Q: The target is a transcriptional regulator, with this sequence: MTEKSYAEMTEQELREEIARLKEKARKAEQLGIVNEYAVYERKATMAAAYLIDPGTIVKGELYRIDGAPGEFFKVEYLKGRFAWGYRLGGERFEEALPISILLPMKAGK

The starting binder is a nanobody: QLQLVESGGGLVQAGGSMRLSCAASRNIAALVVGWHRQAPGKQRELVAKISNGGTYYADSVKGRFTISRDNTKNTVYLQMNSLKVEDTAVYYCAARPEFGHYRYWGQGTQVTVSS

Predicted structure:
Amino acid sequence: MTEKSYAEMTEQELREEIARLKEKARKAEQLGIVNEYAVYERKATMAAAYLIDPGTIVKGELYRIDGAPGEFFKVEYLKGRFAWGYRLGGERFEEALPISILLPMKAGK
Amino acid sequence: QLQLVESGGGLVQAGGSMRLSCAASRNIAALVVGWHRQAPGKQRELVAKISNGGTYYADSVKGRFTISRDNTKNTVYLQMNSLKVEDTAVYYCAARPEFGHYRYWGQGTQVTVSS
């Protein structure tokens, strides 16, 4: 059991933890163990959000979602390392996404 | 490889109830599972989803449909009450990682609501 939360980790500790989690996710994916892949990917994504300045995410803007090609997320507000908003298309479901998976709309960037 | 198999569909009179089941071939406890439906000539739409963060429903089904899961059986359910003719559709179970897109789809089960 890890005693430190991601908020309490240094940048070096976060980067080491992300690398560890991504390796576990890669192994789980390679073995087809879908549930373990999802757990490790979620944890790595959460940790990565702590390496990003929330000020770089713009309220009211659309973002692509890393790992969900063709889907877009409209940011309504930020809380900590999460962007609250909704995915475009269909009925509106408010959800929180870690800021680490929000990608800019411009193809060149 | 994850397989999802829907069951429980069929013919039901308006006002009636029906329970759909989505059996997964592997542990899906960490995935988001959604029930989608597609009526003839319409786009497929998300009806309800369940994740570790809770449940969510389309406005058209709130108060009538309940999504739940039993992780010991790798099964997700959709309880549909007070059914309307407008609920007639093929219902699909789908699963995704929490921050991803729906990658795993069942083949669908027909629900027909007659007046």

Where do they meet?

A: The site includes a helical stretch of the target from Val34 to Met46, a loop around Gly67, and a region carrying Arg87, Glu91, Phe93 and Pro98. Numbering is sequential along each chain, without an antibody scheme. All structures and outcomes here are computed, and none is measured. Each trial is compared with the reference, the best design so far.

Q: What does Phe99His do in the binder's CDR3?

A: It is predicted to be harmful. Phe99 lies against the target's Arg42, Thr45, Pro98 and Ile101. The variant cannot be placed reliably, but a smaller, more polar ring may suit that largely nonpolar surface less well.

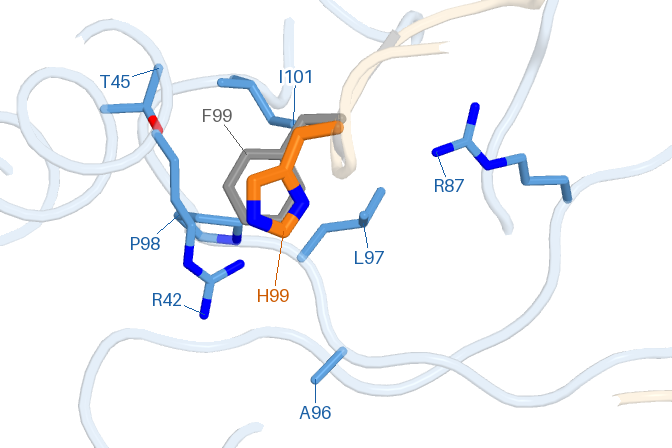
Phe99His near target Arg42, Thr45 and Pro98, with the old side chain gray, the new one orange and target residues blue. Each close-up shows one of several predicted models, with close polar atoms joined by dashes; some don't hold up in repeat predictions, and the text doesn't count them.

Q: And Phe99Ile, which stays hydrophobic?

A: This is also expected to be a weaker binder. Its contacts are uncertain, though the result suggests that a branched aliphatic group cannot replace the flat ring.

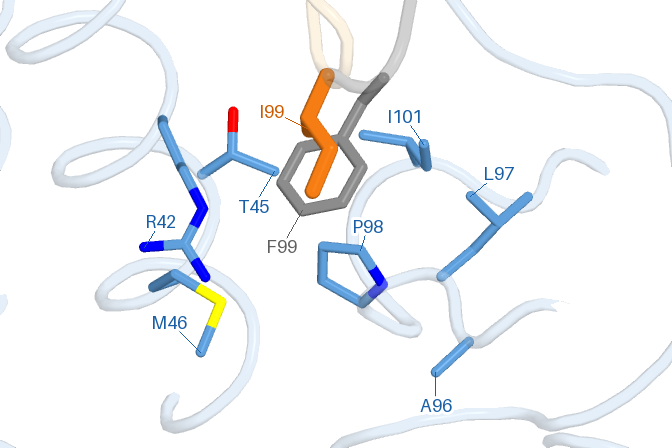
Phe99Ile near target Arg42, Met46 and Pro98.

Q: What about Glu98Tyr/His101Leu, also in CDR3?

A: The pair is predicted to be harmful. Glu98 forms a salt bridge with target Arg42, while His101 hydrogen-bonds to the backbone of target Gly67. Neither replacement can make the same bond, but the new arrangement is unresolved and the effects cannot be separated.

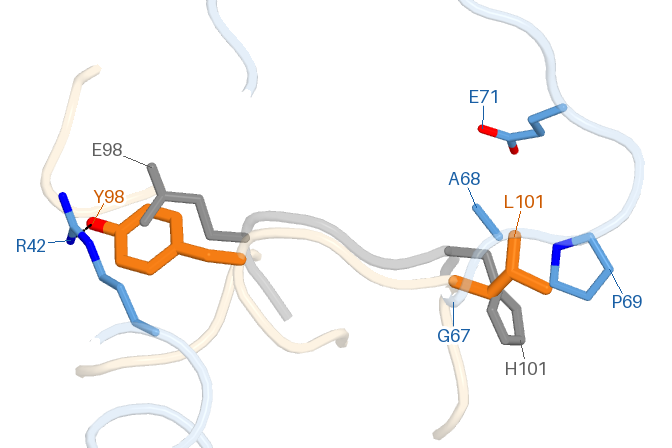
Glu98Tyr/His101Leu near target Arg42, Gly67 and Pro69.

Q: How does Arg96Tyr/Phe99Thr fare?

A: A weaker binder is expected. It removes a positive charge near target Arg87, but also the ring at binder position 99. Losing that ring is a plausible cause, with no dependable structure to confirm it.

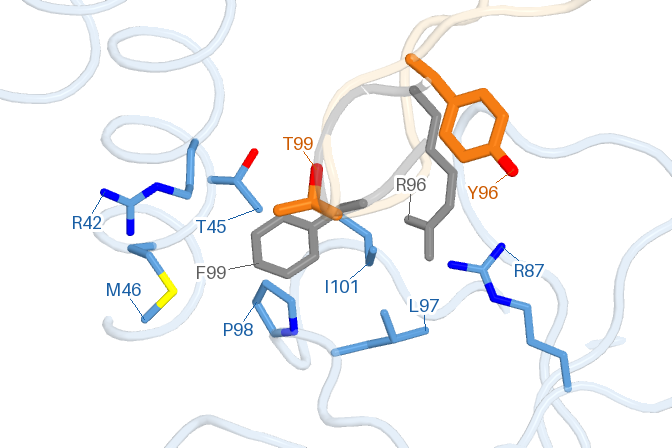
Arg96Tyr/Phe99Thr near target Arg42, Arg87 and Pro98.

Q: And Leu31Tyr/Arg103Pro, in CDR1 and CDR3?

A: Together they are predicted to be harmful. Leu31 rests against target Val34, and Arg103 grazes target Tyr37. The variant's placement is unclear; tyrosine's bulk or proline's backbone constraint could be responsible.

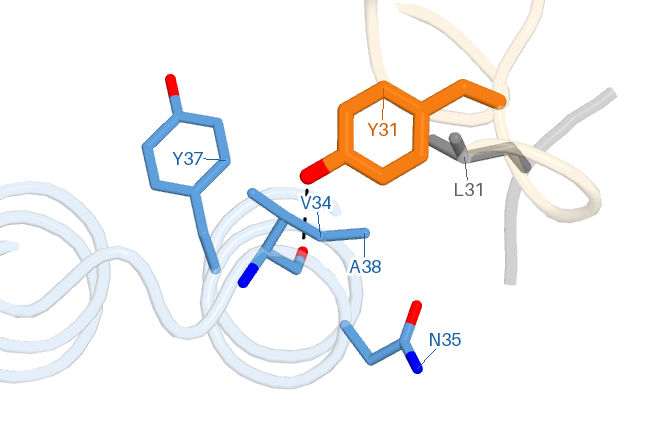
Leu31Tyr near target Val34, Tyr37 and Ala38.

Q: What does Asn27Arg do in CDR1?

A: It is expected to give a stronger binder, which becomes the reference. Both side chains lie against target Asn35, so the contacts do not explain the gain.

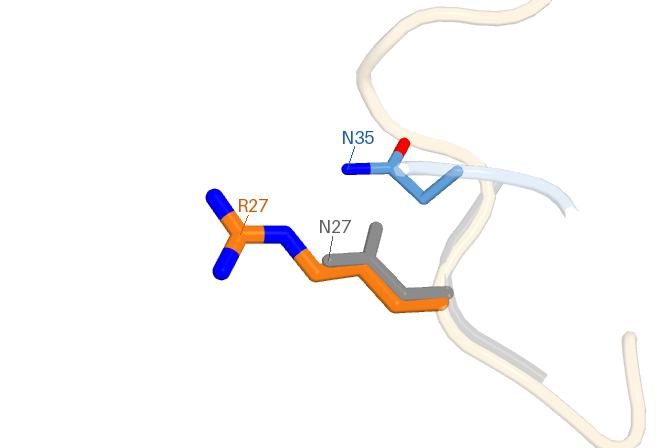
Asn27Arg beside target Asn35.

Q: What about Tyr57Phe/Arg96Lys, in CDR2 and CDR3?

A: This is predicted to be harmful. Tyr57 has no lasting target contact, while Arg96 now forms salt bridges with target Glu91 and Glu95. Lysine keeps the charge, and without a trustworthy placement the cause remains open.

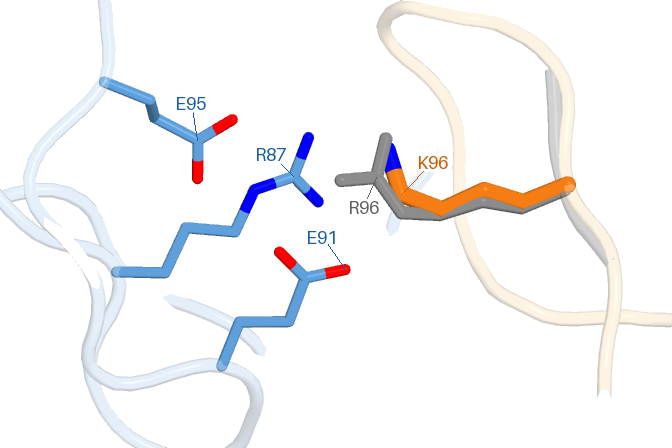
Arg96Lys, laid onto the earlier design's pose, near target Arg87, Glu91 and Glu95.

Q: And Tyr56Asn in CDR2?

A: It is predicted to be helpful and is carried forward. Asn56 still meets target Phe93, and binder Asp59 gains a backbone hydrogen bond to target Glu91. The smaller side chain may let this face settle closer, although the binder's Glu45 and Asp59 now bring negative charge near that glutamate.

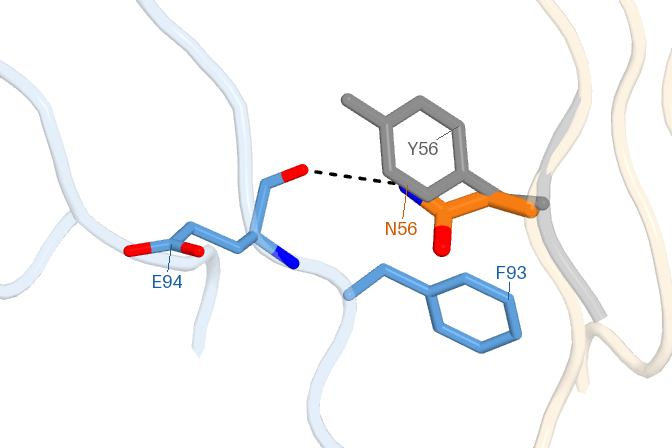
Tyr56Asn beside target Phe93 and Glu94.

Q: How does Leu31His/Arg103Asn compare?

A: It is expected to be a far weaker binder. Leu31 touches target Val34 and Ala38, whereas histidine keeps only Val34. Asn103 also loses the salt bridge that Arg103 makes with target Glu29 in this reference. Either loss could matter.

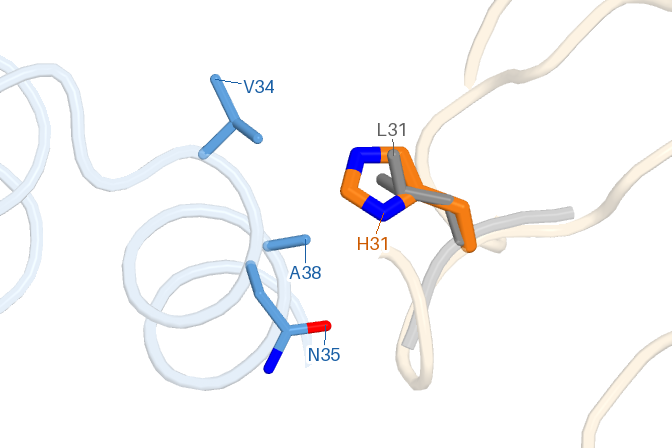
Leu31His near target Val34, Asn35 and Ala38.

Q: What about Arg27Asn/His101Gly?

A: A stronger binder is expected, and both changes enter the reference. Binder position 27 stays against target Asn35. Gly101 gives up histidine's packing with target Ala68 and Pro69, but bonds to target Gly67 backbone to backbone. Since Arg27Asn undoes an earlier gain, glycine seems the likelier contributor, though it is not tested alone.

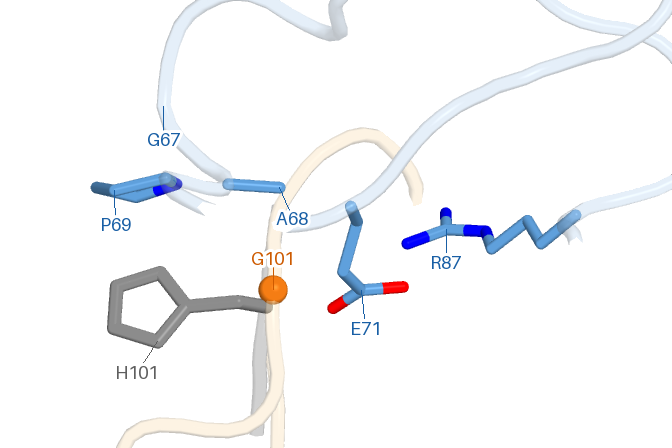
His101Gly near target Gly67, Ala68 and Pro69.

Q: And Ile28His/Phe99Trp, in CDR1 and CDR3?

A: The combination is predicted to be harmful. Binder position 28 stays marginal to the interface. Tryptophan keeps phenylalanine's partners and adds target Leu97, but binder Asn27 and Gly101 lose their contacts with target Asn35 and Gly67. The bulkier ring may displace the loops, though His28 could contribute.

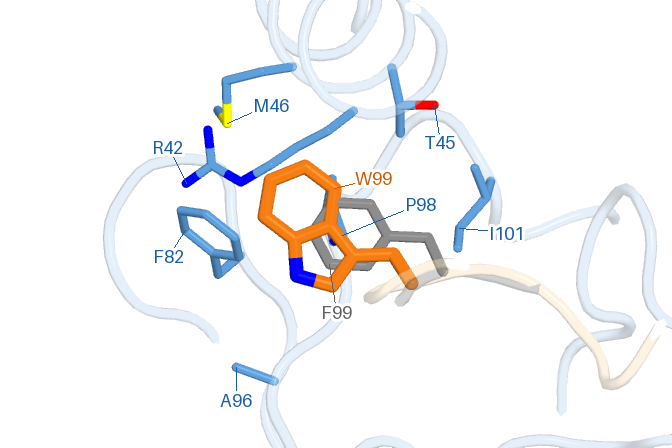
Phe99Trp near target Arg42, Met46, Phe82 and Pro98.

Q: What happens with Arg26Glu/Phe99Pro, in the same loops?

A: A much weaker binder is expected. Arg26 only brushes target Gly32, whereas Phe99 is well surrounded. The new contacts are uncertain, but proline removes the aromatic ring and restricts the backbone, which may matter more than the charge reversal.

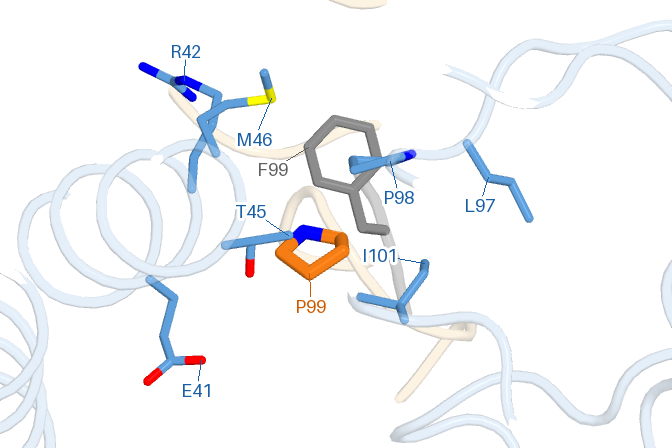
Phe99Pro near target Arg42, Thr45, Met46 and Pro98.

Q: What does Ala58Tyr do in CDR2?

A: It is predicted to be harmful. Alanine fits against target Glu91 and Phe93, while tyrosine instead hydrogen-bonds to target Arg92. Binder Lys49 and Arg96 gain salt bridges to target Glu91, but binder Asp59 loses its backbone bond there. The close fit of a small residue may be worth more than the added contacts.

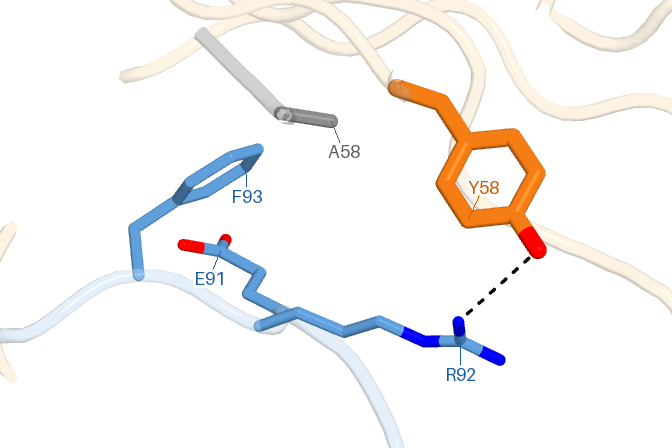
Ala58Tyr near target Glu91, Arg92 and Phe93.

Q: And Ile28Thr?

A: It is predicted to be harmless but no better, so the reference stands. Either side chain only skims target Asn35, and binder Asn27 loses its contact there at no evident cost.

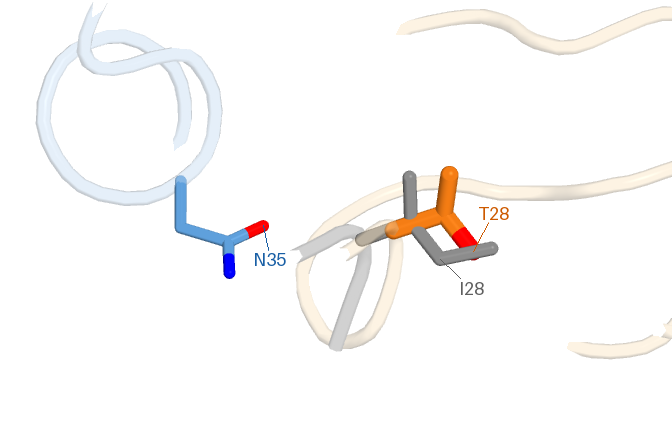
Ile28Thr beside target Asn35.

Q: How about Asn27Arg/Arg96Gln?

A: This is expected to be a stronger binder, and both changes are kept. Arg27 still meets target Asn35. Arg96 pairs with target Glu95 but sits near the like charge of target Arg87; neutral Gln96 instead hydrogen-bonds to target Arg42 through both backbone and side chain. Binder Ala30, Val32 and Lys49 gain packing, while binder Glu98 loses its salt bridge. Relief of repulsion may help, but Asn27Arg is favorable alone in an earlier trial, so glutamine's share is unknown.

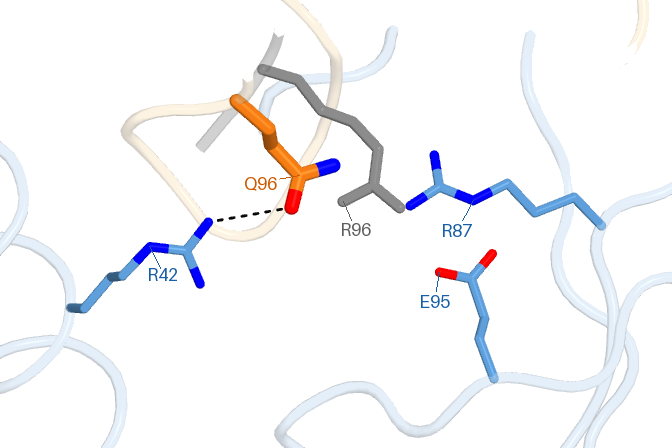
Arg96Gln near target Arg42, Arg87 and Glu95.

Q: What about Gln96Phe/Gly100Trp in CDR3?

A: The pair is predicted to be very harmful. Phe96 loses the hydrogen bonds to target Arg42. Trp100 trades glycine's backbone bond to target Arg87 for glancing contacts around target Tyr37 and Gly67. Bulk seems a poor substitute for these bonds, though neither change is isolated.

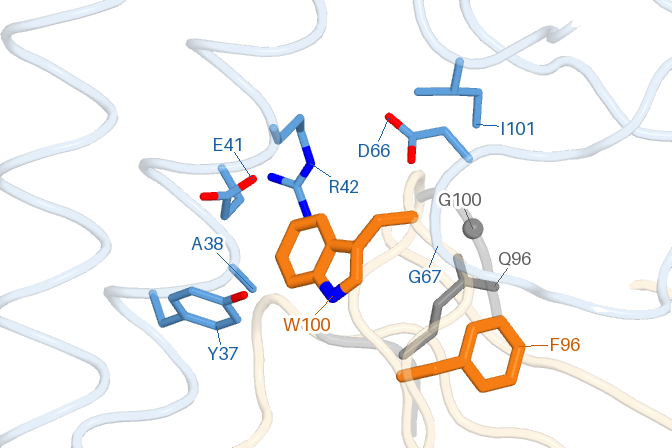
Gln96Phe/Gly100Trp near target Tyr37, Arg42 and Gly67.

Q: And Arg103Gly?

A: It is expected to be a far weaker binder. Arg103 only grazes target Tyr37, and glycine makes no lasting contact. Binder Leu2 and Phe99 even gain contacts, so the interface does not explain the drop. Arginine may support the shape of CDR3.

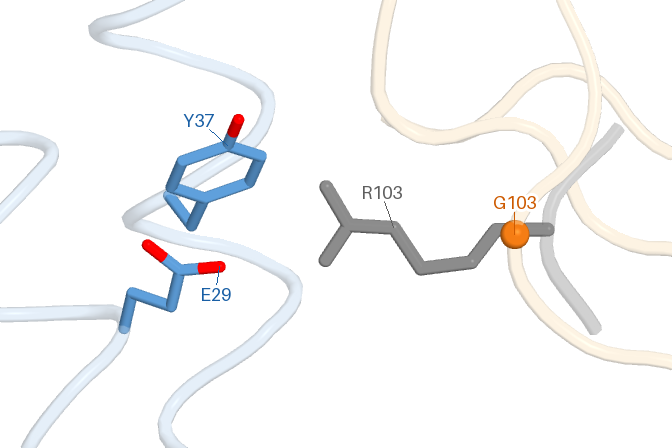
Arg103Gly near target Glu29 and Tyr37.

Q: Which design is best overall?

A: The one carrying Asn27Arg/Tyr56Asn/Arg96Gln/His101Gly, expected to be a far stronger binder than the start, with a confidently modelled interface: QLQLVESGGGLVQAGGSMRLSCAASRRIAALVVGWHRQAPGKQRELVAKISNGGTNYADSVKGRFTISRDNTKNTVYLQMNSLKVEDTAVYYCAAQPEFGGYRYWGQGTQVTVSS

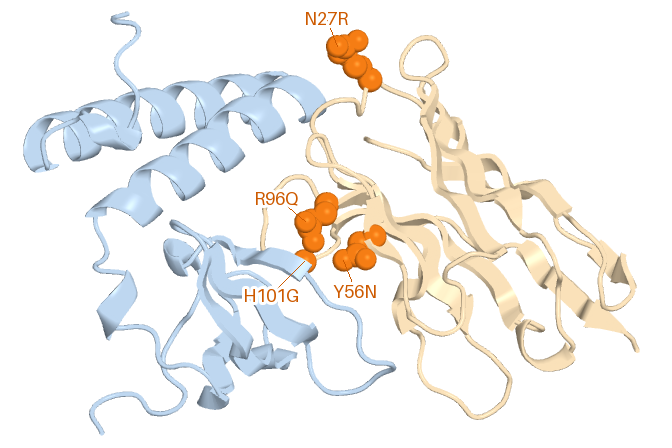
The whole final complex, with the target pale blue, the binder pale orange and side chains that differ from the start as orange spheres.

Q: What does this target want from a binder?

A: In CDR3, the predictions favor phenylalanine at 99, against the target's Arg42, Thr45, Met46 and Pro98. Around it they favor a loop rich in hydrogen bonds, with Gln96 and Glu98 engaging target Arg42 and Tyr37, and glycines at 100 and 101, the first bonding to target Arg87.

In CDR1, they favor Arg27 beside target Asn35, which also bonds to the binder's backbone at 29 and 30, and nonpolar Leu31 against target Val34 and Ala38. In CDR2, they favor compact Asn56 and Ala58 beside target Phe93.

They disfavor replacing Phe99, putting a bulky ring at 58, or introducing aromatics at 96 and 100 together. They also favor keeping the binder's Arg103, however little of the target it touches.